The starting design is a 93-residue minibinder that rests its first two helices, and the loop between them, against an RCK N-terminal domain-containing protein from Sulfurovum.

Starting binder: DEAFVERLRDVARKPKNALQGERLLDRVVRRHSPETRRELLELLLESFPRRAEEYRFEPGEAPPRHARKYRAEYSRFVRLARRAARELRALEQ

Target: MLLFGHPLIQTEQWFRVDLLSSIDLTPPNCTIVLADIEKYADIAKHCKENSVSFACEVSSIKQAVIANALNADYILCRDKRQAVEIQKVANEYLWSAKVISIIDDENDIESIAKLGIDGAVINSHIKSCLSQ

This is the structural model for those sequences.
């Protein structure tokens, strides 16, 4: 299981971006976070073309399918039940994208691991690009 | 049915990344006839080393910003190739 945002585990920084030009303000080797894959598909395409790691927050299987088709590195889901359903689809169709559950803190790690989801990110790890 | 197995062959010939290859290996162990399992494992045993080589770079020539990602993916494909070989040997038992 992948884990992002835990203080004992060094991982790359994750920055939420809503403008293409904001990518230039992010550090190298970070992951770009898109709040809505359908709205920010142009940013997703730019990330893929330029080998920039990116994640997409989704709230449905439809959005998860689109995110994987656009070559997202990570598919983020807040709802555990939805994340389980998305993970089943990812396994069945052999997705290259990693399914990541957004969690509040480390107390949720065990439950995410027991559900067989690819990974988890602690919500505070996702920073706004506008706030340093 | 047969279209789905052909899709599995396509993934086996050229996995997009190590995770996709691992998902296929996990499926192969559990779901298919011995003939289909053997075929898919033979394809993976060929493709995993080839995919690993696409992530190999010479010291001092790889772009610094991607080098860690390349080394990790190389290692994952090498381990998957070893796993595919073990699973194929298990079928012959």

The helices gather around the target's Glu92 to Lys98, and a later binder loop touches the target's Ser51. All structures and binding effects here are computed by a predictive model rather than measured.

What comes of swapping phenylalanine 4 to arginine and glutamine 20 to tyrosine? In the first helix, Phe4 grazes the target's Glu92; in the second, Gln20 hydrogen-bonds to the target's Leu94 backbone and lies against Leu94 and Ser96. The pair is predicted to weaken binding greatly. No reliable placement emerges. Tyrosine may crowd the site, but neither swap is isolated.

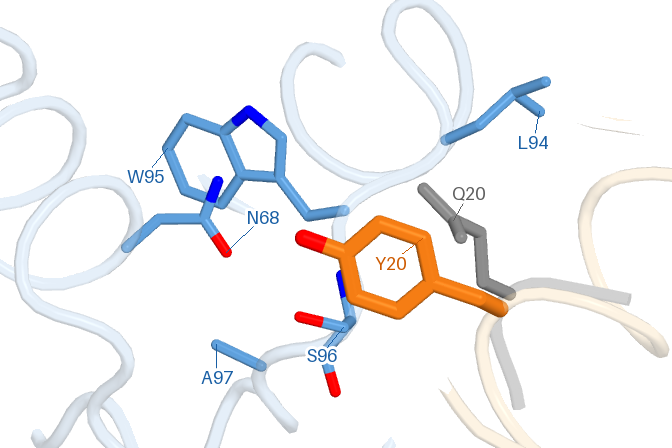
Glutamine 20 to tyrosine, overlaid on the earlier pose near Leu94 and Ser96, with the old side chain gray, the new one orange and target residues blue. Throughout, dashed lines are the polar contacts of just the one model drawn; the text counts only contacts that most of the models share.

What about arginine 23 to tyrosine alone? From the second helix, Arg23 contacts the target's Ala90 and Leu94, hydrogen-bonds to Asn91 and the Trp95 and Ala97 backbones, and forms a salt bridge with Asp118. This trial scores far below the start. The model cannot dock it with confidence, probably because tyrosine lacks arginine's charge and spread of hydrogen-bond donors.

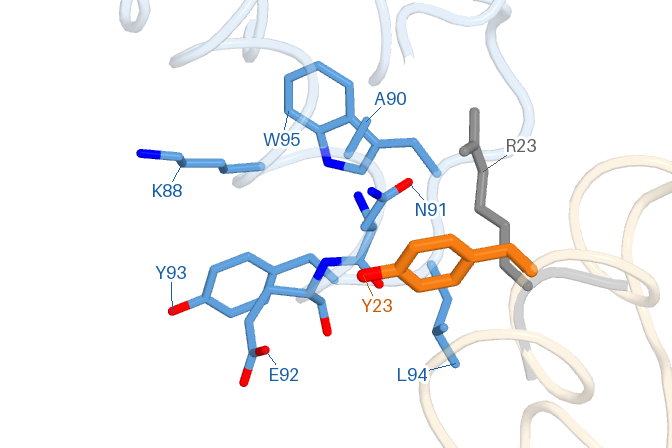
Arginine 23 to tyrosine, overlaid on the earlier pose beside the target's Ala90, Asn91 and Leu94.

How does arginine 27 to valine fare? One helical turn along, Arg27 binds the target's Glu92 through a salt bridge and a backbone hydrogen bond. The swap is predicted to impair binding. Valine only brushes the target's Leu94, and the Glu92 links are lost, apparently without compensation.

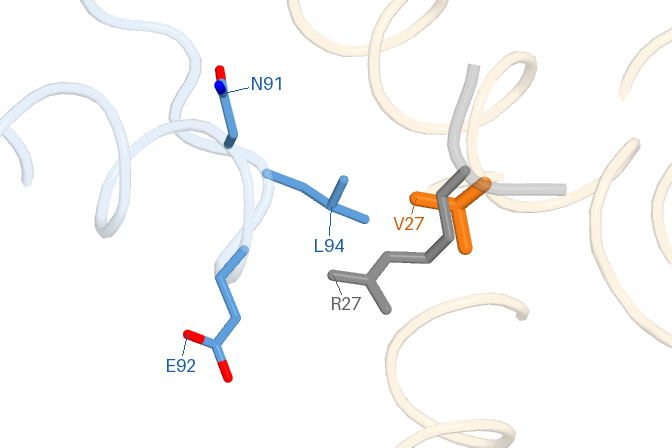
Arginine 27 to valine near the target's Glu92 and Leu94.

What happens with aspartate 10 to alanine and glutamate 61 to arginine? Neither the first-helix aspartate nor the loop glutamate steadily touches the target. The pair is computed to be favorable, and becomes the best design so far. The new residues make no lasting contact either. The binder's Lys69 gains a salt bridge to the target's Glu12, while Arg7 and Arg27 lose hydrogen bonds to the target's backbone. Any benefit seems indirect.

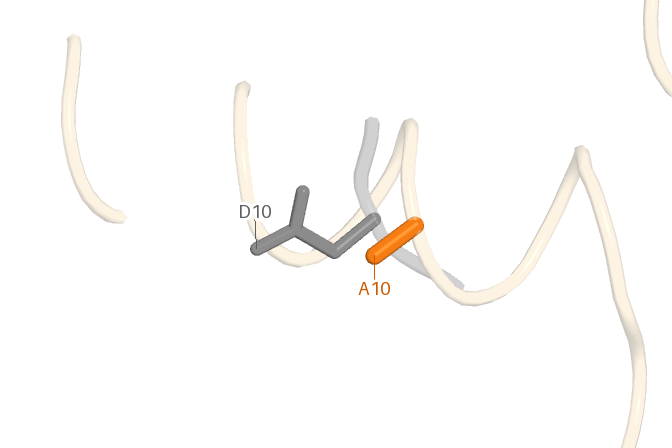
Aspartate 10 to alanine, with no target residue close enough to draw.

How do arginine 23 to serine and leucine 24 to methionine fare? Arg23 holds its network around the target's Asp118, and its neighbor Leu24 leans on the target's Leu94. Together they are predicted to impair binding severely. The complex has no dependable arrangement. Serine is probably too short for arginine's partners, though methionine may contribute.

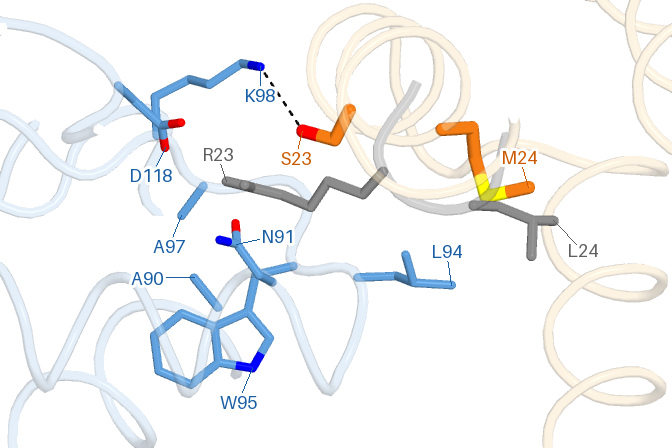
Arginine 23 to serine and leucine 24 to methionine near the target's Leu94 and Asp118.

What does leucine 19 to serine do? Leu19, in the second helix, lies against the target's Lys98. The swap is predicted to strengthen binding and is kept. Serine retains that contact, and the binder's Glu22 now pairs with Lys98, perhaps because the smaller neighbor leaves room. The binder's Arg65 also reaches the target's Thr26 and Pro28, although Arg31 and Lys69 lose salt bridges to Glu92 and Glu12.

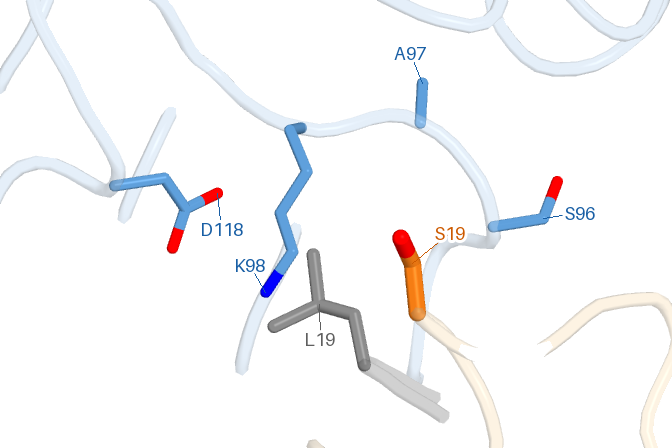
Leucine 19 to serine beside the target's Lys98.

What follows from proline 59 to alanine and glycine 60 to glutamate? Both sit in a loop without steady target contact. The trial scores about level with the best design so far and is not kept. The replacements also stay clear of the target, and the binder's Ala67 loses a hydrogen bond to the target's Asn29 at no evident cost.

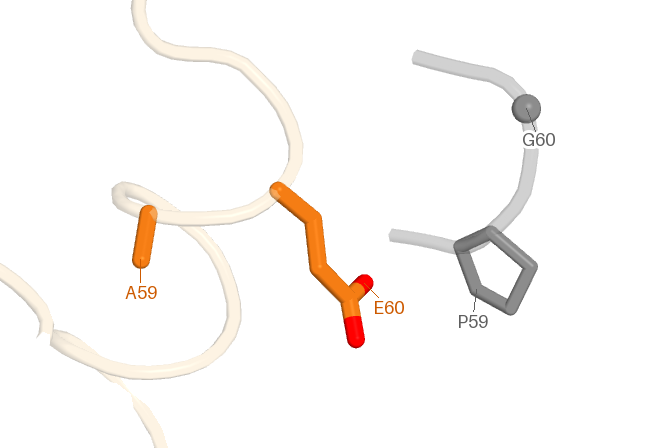
Proline 59 to alanine and glycine 60 to glutamate, with the old binder overlaid on the new pose and no target residue nearby.

What if glutamine 20 to glutamate, arginine 23 to asparagine, arginine 65 to tyrosine and alanine 67 to arginine come together? The first two residues grip the target around Leu94. Arg65, in a loop, bonds to the target's Ile23, Thr26 and Asn29 backbones, and Ala67, in the fourth helix, bonds to Asn29. The set is computed to be highly unfavorable. No trustworthy pose remains; losing Arg23 could be enough to explain that.

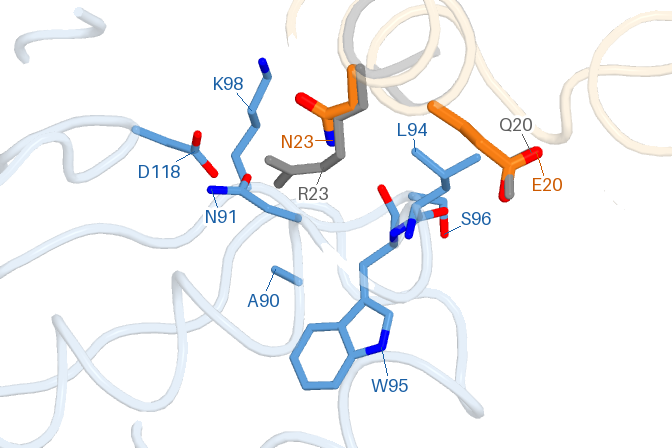
Arginine 23 to asparagine and glutamine 20 to glutamate, overlaid on the earlier pose near the target's Leu94 and Asp118.

Where does glutamate 58 to leucine lead? This loop residue has no lasting hold on the target. The swap scores below the best design so far. Leucine finds no partner either, so the contacts leave the result unexplained.

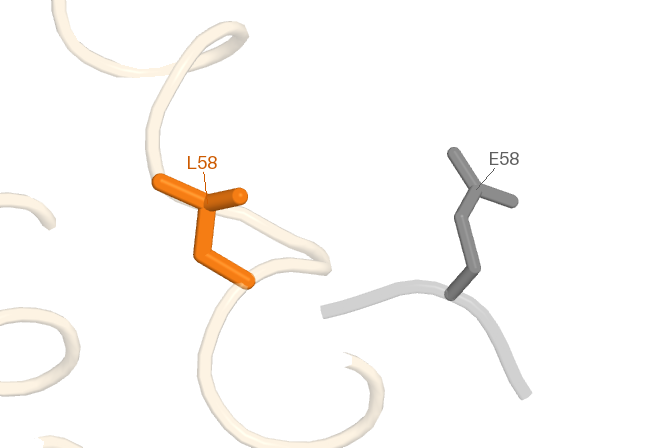
Glutamate 58 to leucine, with the old binder overlaid on the new pose and no target residue nearby.

How about glutamate 22 to tryptophan with arginine 27 to threonine? Glu22 pairs with the target's Lys98, while Arg27 binds its Asn91 and Glu92. Binding is predicted to weaken sharply. Tryptophan lies against Lys98 but cannot balance its charge, and threonine merely skims Leu94. The binder's first helix gains contacts, but its Lys16 and Asn17 release the target's Ser96, which may add to the cost.

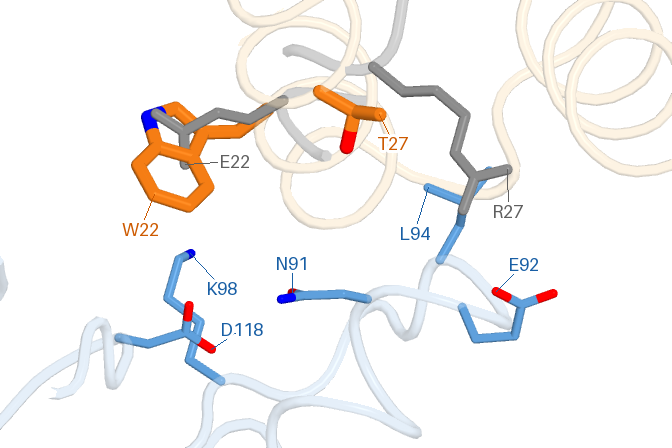
Arginine 27 to threonine and glutamate 22 to tryptophan near the target's Glu92 and Lys98.

What results from glutamine 20 to glutamate and lysine 69 to glutamine? Gln20 bonds to the target's Leu94 backbone; Lys69, in the fourth helix, touches the target's Ser53 and pairs with Asp73. The trial scores far below the best design so far. Its placement is unresolved. Either swap could be responsible: glutamate cannot normally donate a hydrogen bond, and glutamine cannot form a salt bridge.

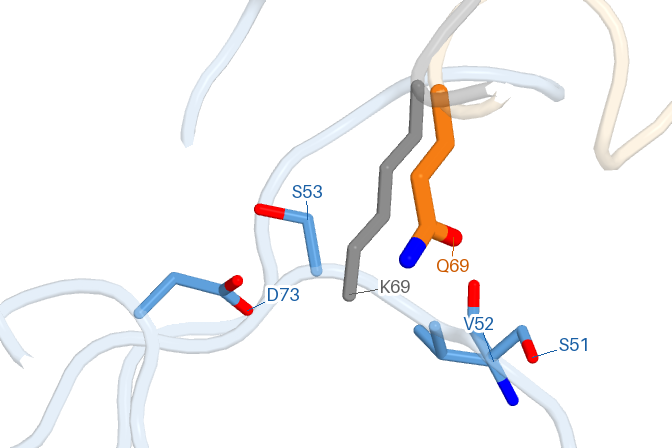
Lysine 69 to glutamine, overlaid on the earlier pose near the target's Ser53 and Asp73.

What is the effect of asparagine 17 to serine, arginine 23 to lysine, histidine 66 to asparagine and tyrosine 70 to serine? The old residues meet the target's Ser96, the Asp118 region, Val52 and Ser51, respectively. The combination is predicted to impair binding greatly. Ser17 and Asn66 make hydrogen bonds, but Ser70 loses contact. Lys23 keeps the bonds to the target's backbone yet misses Asn91 and Asp118, suggesting that charge alone cannot replace arginine, though the other swaps cloud this.

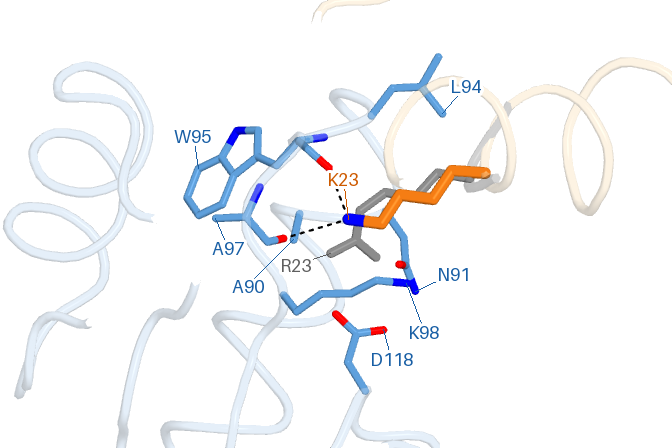
Arginine 23 to lysine near the target's Asn91, Trp95, Ala97 and Asp118.

How do valine 11 to phenylalanine and arginine 23 to phenylalanine turn out? Val11, in the first helix, touches the target's Leu94, as does Arg23 alongside its polar bonds. The pair is computed to be very unfavorable. No convincing complex forms in the model, plausibly because a nonpolar ring cannot supply those bonds.

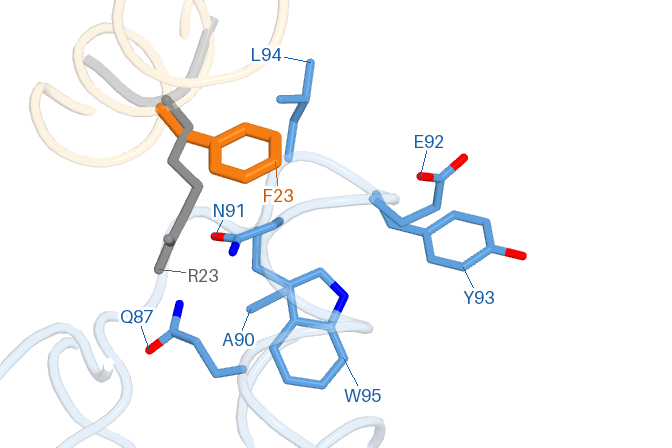
Arginine 23 to phenylalanine, overlaid on the earlier pose near the target's Asn91 and Leu94.

What about serine 19 to tyrosine with arginine 68 to glutamine? Ser19 touches the target's Lys98; Arg68, in the fourth helix, contacts the target's Glu12 and Asn29. These swaps are predicted to weaken binding considerably. The binder shifts: Tyr19 meets the target's Leu2, Lys98 and Asp118, while Gln68 only grazes Gln10 and Thr11. The binder's Glu22 loses its salt bridge, consistent with bulk at position 19 obstructing it, although either swap could cause the shift.

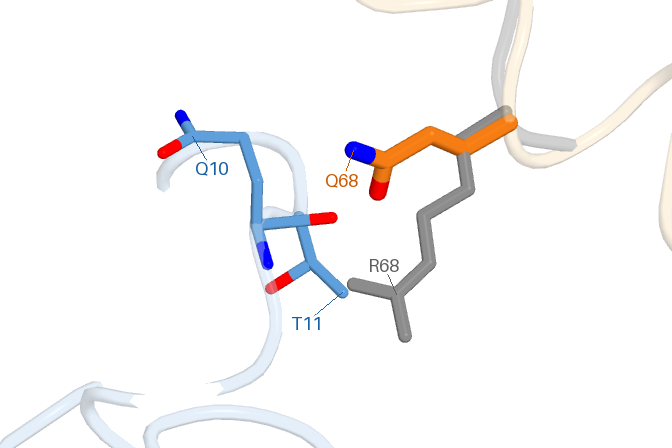
Arginine 68 to glutamine near the target's Gln10 and Thr11, with the old binder overlaid on the new pose.

What comes of leucine 8 to methionine, arginine 27 to alanine, leucine 40 to valine and alanine 62 to valine? Leu8 brushes the target's Leu94, Arg27 binds its Asn91 and Glu92, and the others make no steady contact. The set is predicted to improve binding and is carried forward. Met8 and Ala27 lightly touch Leu94. The binder's Phe4 and Arg7 now engage Glu92, perhaps covering for Arg27. Similar contacts did not rescue the threonine trial, however, and no single swap can be credited.

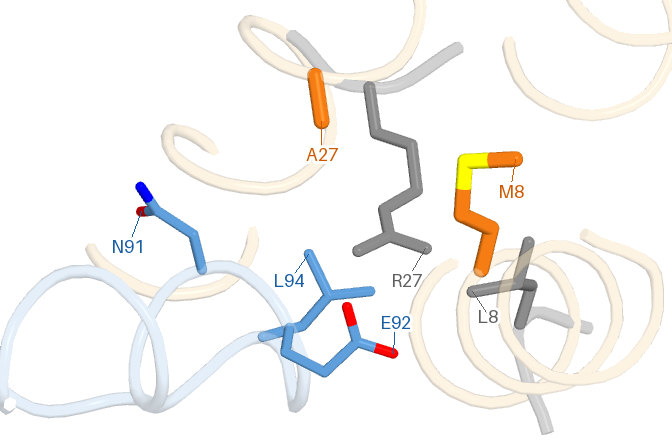
Arginine 27 to alanine and leucine 8 to methionine near the target's Glu92 and Leu94.

And histidine 32 to proline with tyrosine 70 to proline? His32, in a loop, has no steady partner, and Tyr70 by now only skims the target's Ser51. The pair scores above the best design so far and is kept. Neither proline holds the target, but the binder's Arg65 gains the target's Asp24 while losing a bond to Thr26, and His66 meets Val52. Proline may stiffen the nearby backbone, though the contacts cannot establish that.

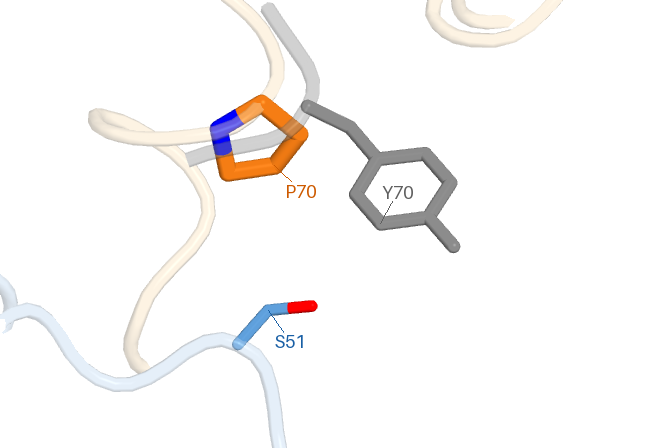
Tyrosine 70 to proline near the target's Ser51.

That design is the overall best, with a confidently modelled interface, and scores far above the start. It carries Met8, Ala10, Ser19, Ala27, Pro32, Val40, Arg61, Val62 and Pro70.

Final binder: DEAFVERMRAVARKPKNASQGERLLDAVVRRPSPETRREVLELLLESFPRRAEEYRFEPGRVPPRHARKPRAEYSRFVRLARRAARELRALEQ

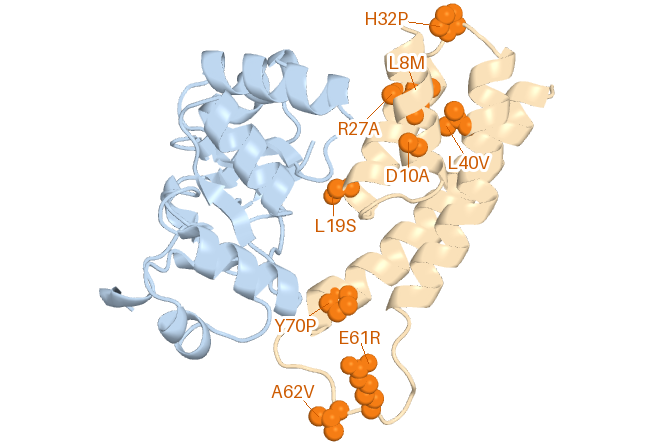
The final complex, with the target pale blue, the binder pale orange and side chains that differ from the start as orange spheres.

Above all, the predictions favor arginine at binder position 23, bridging the target's Asn91, Asp118 and nearby backbone; every trial replacing it scores far lower. They favor nonpolar residues at 4, 8 and 11 around the target's Leu94, and hydrogen-bond donors at 17 and 20 for the backbone of its Ser96 and Leu94. A small residue at 19 goes well with glutamate at 22, facing the target's Lys98. Arg27 appears dispensable in a design where Arg7 serves the target's Glu92.

At the second patch, the favored design uses Arg65 and the backbone of residues 67 and 68 to hold the target's Asp24 to Asn29, while Arg68 and Lys69 pair with the target's Glu12 and Asp73. Avoid neutralizing those positive charges, adding bulk at 19 or 22, or putting glutamate or tyrosine at 20, remembering that these cautions come from combined swaps.